A minibinder against a DHHA1 domain-containing protein

The surface that this binder covers on its target, a DHHA1 domain-containing protein from the Patescibacteria group, is built mainly from helices, with a strand and a short loop alongside. Aromatic and aliphatic side chains mingle there with several charged ones. The binder has 94 residues and meets the target with its fourth and fifth helices. All structures and outcomes here come from computer prediction, and none is a laboratory measurement.

Target sequence: MIGWPDFQYTYIERKFAEDDKYTDSEISEGNHLYMSNYLRMIEGHTWGFVITPKNNGECGISGRSLPKSVSIRDLMERMKIGGGHDRAAGGTFKNEKDVKNCINEVIEWTKNNKPIIL

Starting binder sequence: SKSRVLSLKELLKVVEENGDDEELASFIEAIEKSDLEEETKKELAKILQILVKGIKVDISEFLRMLLFIARKFKDDPELAERFVDIFFKFFLKQ

The two are predicted to dock like this:
């Protein structure tokens, strides 16, 4: 193992979304455009996430993984934030409004947990 | 010392004269000839200048640019996908 956790991530800051008055639908569509190309973005890593703000103060997370990497579904379900498919899953952080803190929650979870590898 | 922002017409000239990237030139021309608002065209020119000049951007700036593209091209998903595909090709070469 070369390093852990070795995921790639990025995010949209809440201040940016609020300043430009992006709706949840617009953020979802921009996230869709990004995630449709995400496998091209994670070279050098095998899994990763995008964290986006929601107008109700929650944060969304979308994740992807390559074959034979961690199951994003398993991670989302075991963190109790969401679900989906092994290669593509999402969730919501209902108690954290800061997108950077959401990333730290994933990092902290991985200190004692490892998603299944499929 | 500081580069000025080029218009879409100026960017098209640069691409046509200095390179043979016909896909990028065709896209810039399509945007320039579109009925988009002039302010939108100016903002798109700033984004496209990043590609033409090879200016490095971080992933957060890239994602913010995709949000802008999604918003401005909400009624033309094919043009949005063309823009995104061109922009990803540039970004992955950094």
């Amino acid at each position: 193992m070369i390093g852990w956790p070795d995921f790639q991530y990025t995010y949209i800051e809440r201040k940016f979304a609020e300043d430009d008055k992006y709706t949840d639908s617009e953020i979802s569509e921009g996230n869709h455009l990004y995630m449709s190309n995400y496998l091209r973005m994670i070279e050098g890593h095998t899994w990763g996430f995008v964290i986006t703000p929601k107008n109700n103060g929650e944060c969304g997370i979308s994740g992807r993984s390559l074959p034979k990497s961690v199951s994003i579904r398993d991670l989302m379900e075991r963190m109790k934030i969401g679900g989906g498919h092994d290669r593509a899953a999402g969730g919501t952080f209902k108690n954290e409004k800061d997108v950077k803190n959401c990333i730290n929650e994933v990092i902290e979870w991985t200190k004692n947990n490892k998603p299944i590898i499929l | 010392s500081k580069s000025r922002v080029l218009s879409l017409k100026e960017l098209l000239k640069v691409v046509e004269e200095n390179g043979d990237d016909e896909e990028l030139a065709s896209f810039i021309e399509a945007i320039e000839k579109s009925d988009l608002e002039e302010e939108t065209k100016k903002e798109l020119a700033k984004i496209l200048q990043i590609l033409v000049k090879g200016i490095k951007v971080d992933i957060s700036e890239f994602l913010r640019m995709l949000l802008f593209i999604a918003r401005k091209f909400k009624d033309d998903p094919e043009l949005a996908e063309r823009f995104v595909d061109i922009f990803f090709k540039f970004f992955l070469k950094q």

At the start, the binder's fourth helix lays Ile59, Phe62, Leu63, Leu66 and Leu67 across a patch that includes target Thr10, Ile12, Tyr22, Ile27 and Tyr34. Its fifth helix covers target Leu33, Asn37, Arg40 and Met41. Each step changes the best design so far and is judged against it.

The first step, Arg71Trp in the binder's fourth helix, is predicted to be very harmful. The arginine hydrogen-bonds to the backbone of target Asp20 and Lys21, rests against Tyr22 and Glu26, and forms a salt bridge with that glutamate. The tryptophan variant cannot be placed reliably on the target, so its contacts are unknown. A rigid, neutral ring probably cannot replace a flexible, positively charged hydrogen-bond donor, and Arg71 stays.

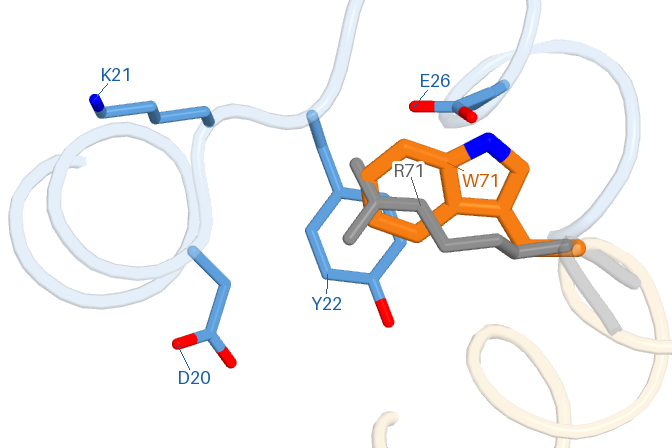
Arg71Trp is laid onto the earlier design's pose near target Asp20, Lys21, Tyr22 and Glu26, with the old side chain gray, the new one orange and target residues blue. The close-ups each come from a single predicted structure, whose polar contacts are dashed; only those that persist from model to model count as bonds in the text.

Arg71Lys, at the same position, is predicted to be harmless. Lysine preserves the salt bridge to target Glu26, the packing against Tyr22 and the hydrogen bond to the Asp20 backbone. The bond to target Lys21 disappears, as does a salt bridge between binder Asp85 and target Arg40. A positive charge on a long side chain seems to supply most of what this site needs. With no gain, arginine is retained.

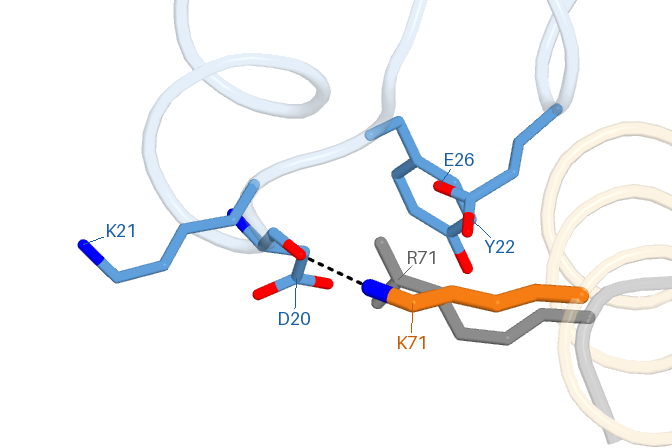
Arg71Lys is shown with target Asp20, Lys21, Tyr22 and Glu26.

The paired swap Ser60Glu + Leu67Ile, both in the fourth helix, is predicted to be helpful. Binder residue 60 only grazes target Thr10 and Tyr11, before and after. Isoleucine at 67 keeps leucine's contacts with target Ile12, Tyr22 and Ile27 and adds Phe16 and Gly30, while binder Phe68 loses a backbone hydrogen bond to target Tyr22. Branching nearer the backbone may fit this hydrophobic patch better, but the swaps come together and neither can be credited alone. Both are carried forward.

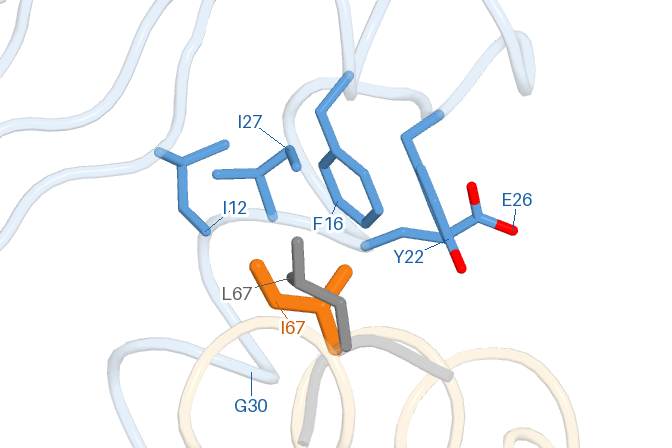
Leu67Ile is shown among target Ile12, Phe16, Tyr22, Ile27 and Gly30.

Phe68Glu, one position along, is predicted to be harmful. The phenylalanine lies at the edge of target Tyr22, whereas glutamate forms a hydrogen bond with it, and binder Ile67 loses contact with target Phe16. The new bond may not repay the cost of drawing a carboxylate out of water near an acidic part of the target. Phe68 is kept.

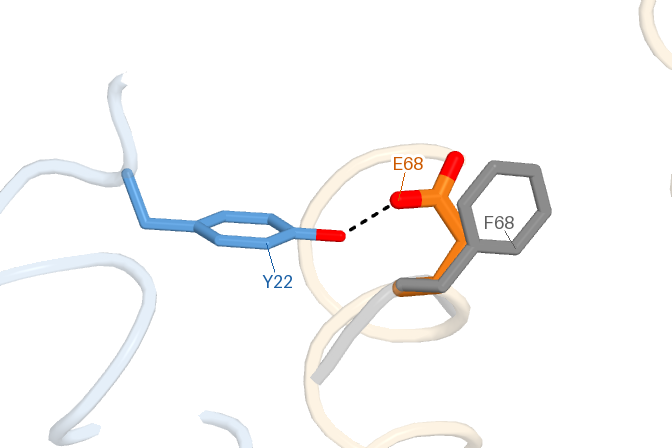
Phe68Glu is shown beside target Tyr22.

For Phe68Met, the predicted effect is neutral. Methionine brushes target Phe16 and Tyr22, making about as little contact as the ring it replaces. Together with the previous step, this suggests that the position needs no aromatic ring but prefers a nonpolar side chain to an acidic one. The best design so far is unchanged.

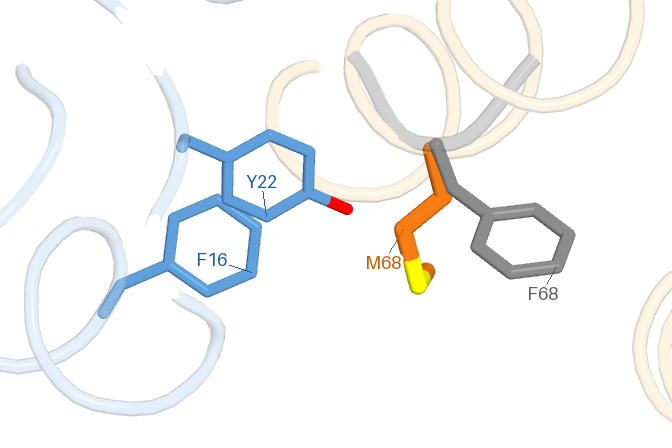
Phe68Met is shown with target Phe16 and Tyr22.

Leu63Met + Ile67Ala changes successive turns of the fourth helix and is predicted to be harmful. Methionine retains leucine's contacts with target Ile12 and Tyr34 and also reaches Thr10 and Val50. Alanine holds only target Tyr22, giving up Ile12, Phe16, Ile27 and Gly30. Elsewhere, binder Ile59 gains a backbone hydrogen bond to target Thr10, and binder Glu60 settles against target Tyr11. An underfilled patch around position 67 is a plausible cause, although the methionine's share cannot be separated. Neither swap is kept.

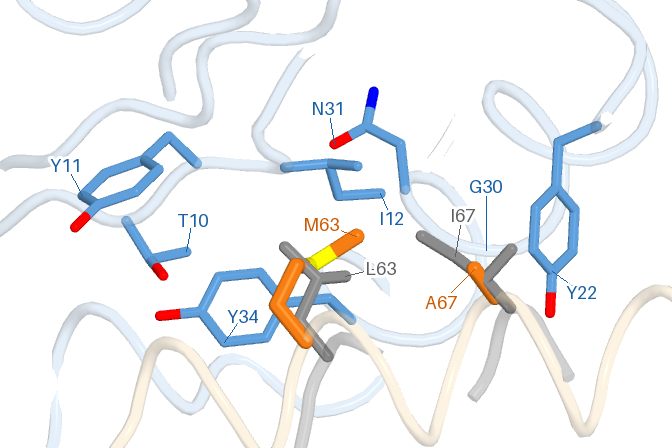
Leu63Met + Ile67Ala is shown with target Thr10, Tyr11, Ile12, Tyr22, Gly30 and Tyr34.

In the fifth helix, Leu92Asn is predicted to be harmless. Leucine leans on target Arg40, while the polar asparagine only skims Met41, and binder Phe91 also loses its packing against that methionine. These contacts near the binder's C terminus apparently contribute little. Leu92 remains.

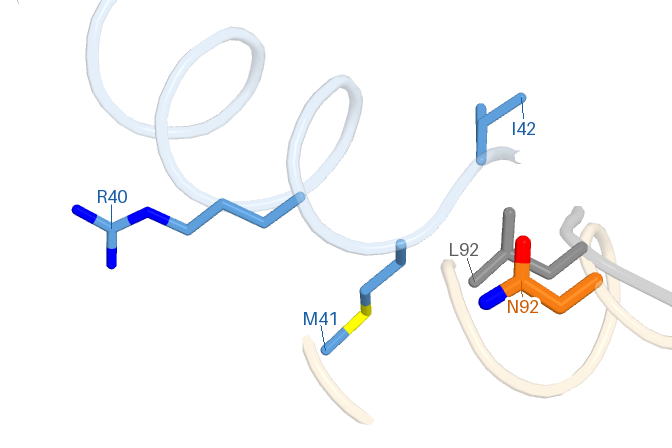
Leu92Asn is shown near target Arg40, Met41 and Ile42.

Arg64Glu reverses a charge on the fourth helix and is predicted to make no real difference. Either side chain lies against target Phe16. Both have methylene groups beneath their charged tips, so the contact may depend on this nonpolar stem more than on the charge. The swap is not adopted.

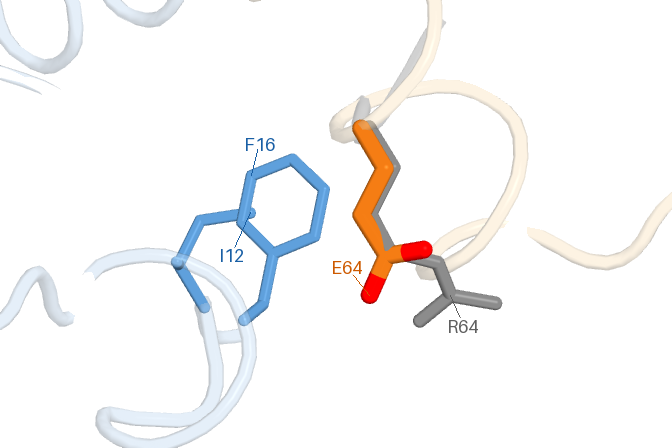
Arg64Glu is shown with target Ile12 and Phe16.

The same reversal further along the helix, Arg71Glu, is predicted to be severely harmful. Glutamate still touches target Glu26, but like charges now sit where the salt bridge was. The hydrogen bonds to the backbone of target Asp20 and Lys21 vanish, along with the packing against Tyr22. Since lysine is tolerated and tryptophan and glutamate are not, positive charge appears to be the main requirement. Arg71 stays.

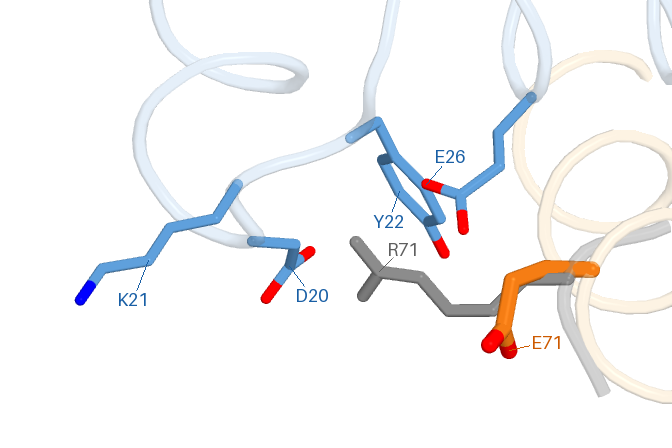
Arg71Glu is shown with target Asp20, Lys21, Tyr22 and Glu26.

A harmful effect is predicted for Leu63Arg. Leucine sits against the hydrophobic side chains of target Ile12 and Tyr34. Arginine leaves Tyr34 and lies along the target strand from Thr10 to Ile12, hydrogen-bonding to Thr10 and the backbone of Tyr11. Those bonds probably fail to offset the lost aromatic contact and the placing of a charge in a largely nonpolar site. Leu63 is retained.

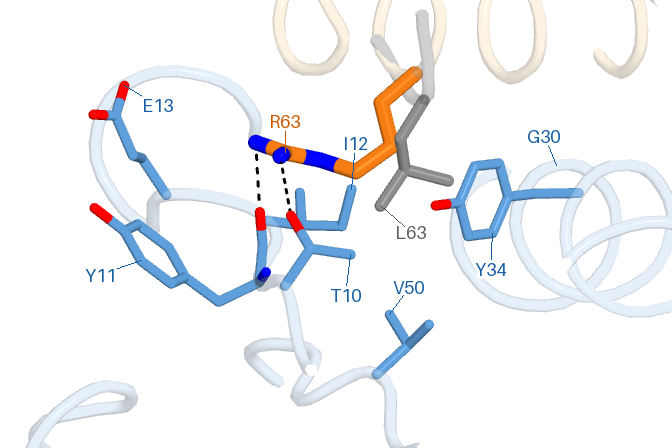
Leu63Arg is shown among target Thr10, Tyr11, Ile12, Tyr34 and Val50.

Leu92Met is predicted to be harmless. Methionine maintains the contact with target Arg40 and extends to Met41. With neither reduced nor increased packing changing the outcome, binder position 92 looks permissive, and it remains leucine.

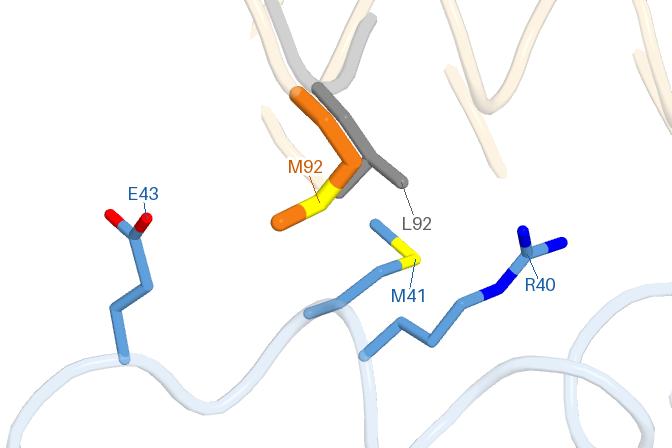
Leu92Met is shown near target Arg40, Met41 and Glu43.

The prediction for Glu60His, in the fourth helix, is neutral. Where glutamate hardly reaches target Thr10 and Tyr11, histidine lies against both and hydrogen-bonds to Thr10. Binder Ile59 gains contact with target Gln8, and binder Leu63 with target Thr10 and Tyr11, while binder Ile67 loses target Phe16. The contacts do not explain why this fuller interface brings no benefit. Glu60 stays.

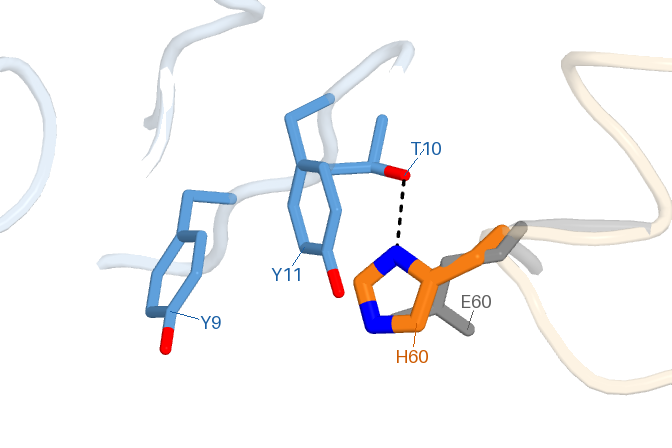
Glu60His is shown beside target Tyr9, Thr10 and Tyr11.

Phe88Met, in the fifth helix, is predicted to be helpful. Phenylalanine touches target Tyr34, Asn37 and Met41. Methionine keeps Asn37 and Met41 but releases Tyr34, and binder Leu66 now meets target Leu33. A slimmer, more flexible side chain may let the two binder helices seat more comfortably, even though it touches less of the target itself. Met88 joins the best design so far.

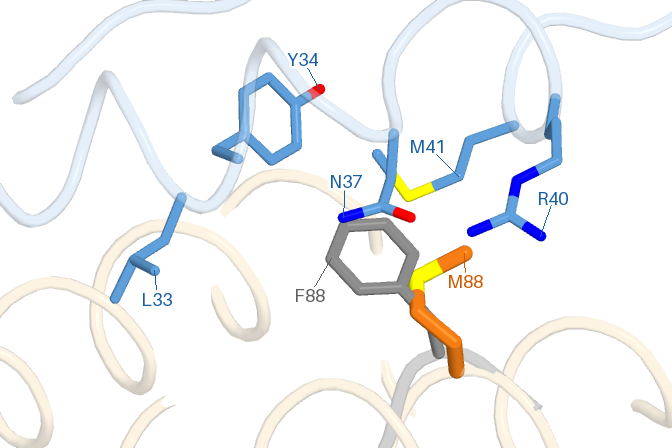
Phe88Met is shown with target Leu33, Tyr34, Asn37, Arg40 and Met41.

Back in the fourth helix, Ala70Phe is predicted to be strongly harmful. Alanine rests on target Glu29. Phenylalanine touches target Glu26 and Leu33 as well, and binder Leu92 picks up target Met41. Added contacts alone do not account for so large a penalty. One inference is that binder and target helices approach too closely here for a ring, which may crowd Glu26, the target partner of binder Arg71. Ala70 is kept.

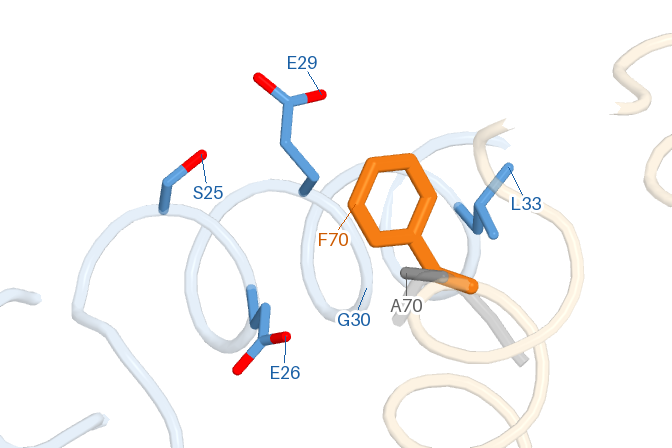
Ala70Phe is shown against target Ser25, Glu26, Glu29, Gly30 and Leu33.

Glu81Gln removes a charge from the fifth helix and is predicted to be harmless. Both side chains make only glancing contact with target Leu33, so the charge probably matters little at this fringe of the interface. The swap is left behind.

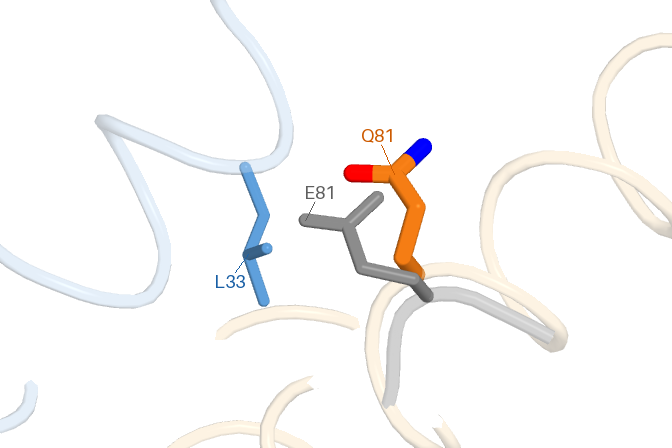
Glu81Gln is shown beside target Leu33.

Ile59Leu, in the fourth helix, is predicted to be helpful. Isoleucine contacts target Thr10 and Tyr34, whereas leucine contacts Tyr34 and Met41, and binder Glu60 and Leu63 take up the packing against target Thr10. The two side chains are isomers, so the benefit probably comes from shape, with leucine reaching a more hydrophobic partner while its neighbours cover the strand. The swap is kept.

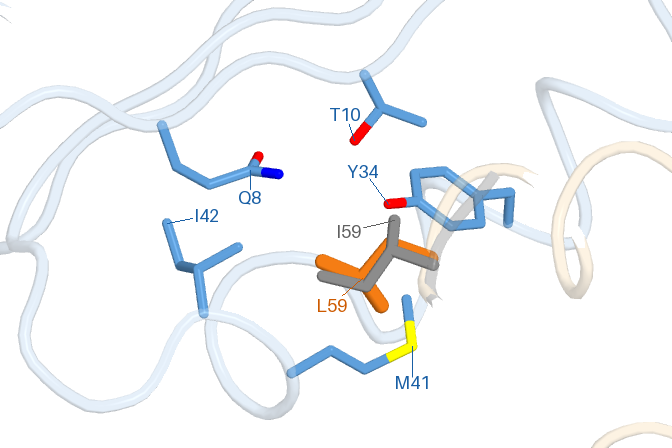
Ile59Leu is shown with target Gln8, Thr10, Tyr34, Met41 and Ile42.

The best design overall carries Ile59Leu + Ser60Glu + Leu67Ile + Phe88Met. It is predicted to bind far better than the starting design, and its interface is modelled with confidence.

Final binder sequence: SKSRVLSLKELLKVVEENGDDEELASFIEAIEKSDLEEETKKELAKILQILVKGIKVDLEEFLRMLIFIARKFKDDPELAERFVDIFMKFFLKQ

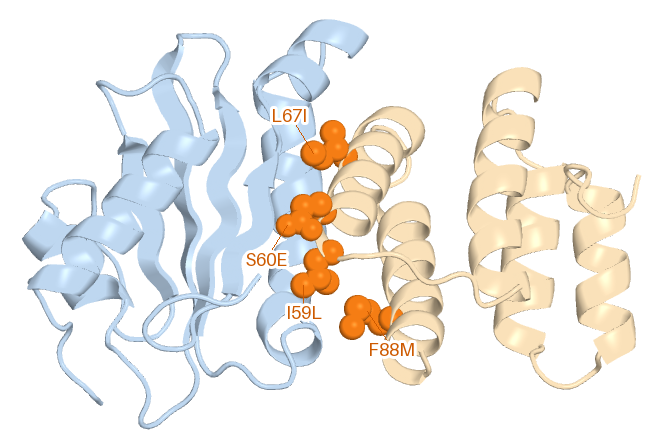
The whole final complex is shown with the target pale blue, the binder pale orange and the side chains that differ from the start as orange spheres.

Against this target, the predictions favor a helix with a closely fitted hydrophobic face and a positive charge at one end. Binder Leu59, Phe62, Leu63 and Leu66 gather around target Tyr34, while binder Ile67 covers target Ile12, Phe16, Tyr22, Ile27 and Gly30. Binder position 71 needs arginine or lysine to pair with target Glu26 and bond to the backbone around Asp20, and position 70 does far better with alanine than with a ring. On the neighbouring helix, methionine is preferred to phenylalanine at 88, facing target Asn37 and Met41. Binder positions 60, 64, 81 and 92 accept the alternatives tried.

The predictions disfavor an acidic or bulky neutral residue at binder position 71, a large ring at 70, arginine at 63, glutamate at 68, and alanine at 67 combined with methionine at 63. Extra contacts and hydrogen bonds are no guarantee of better predicted binding on this surface, which responds best to modest changes in the shape of side chains that are already hydrophobic.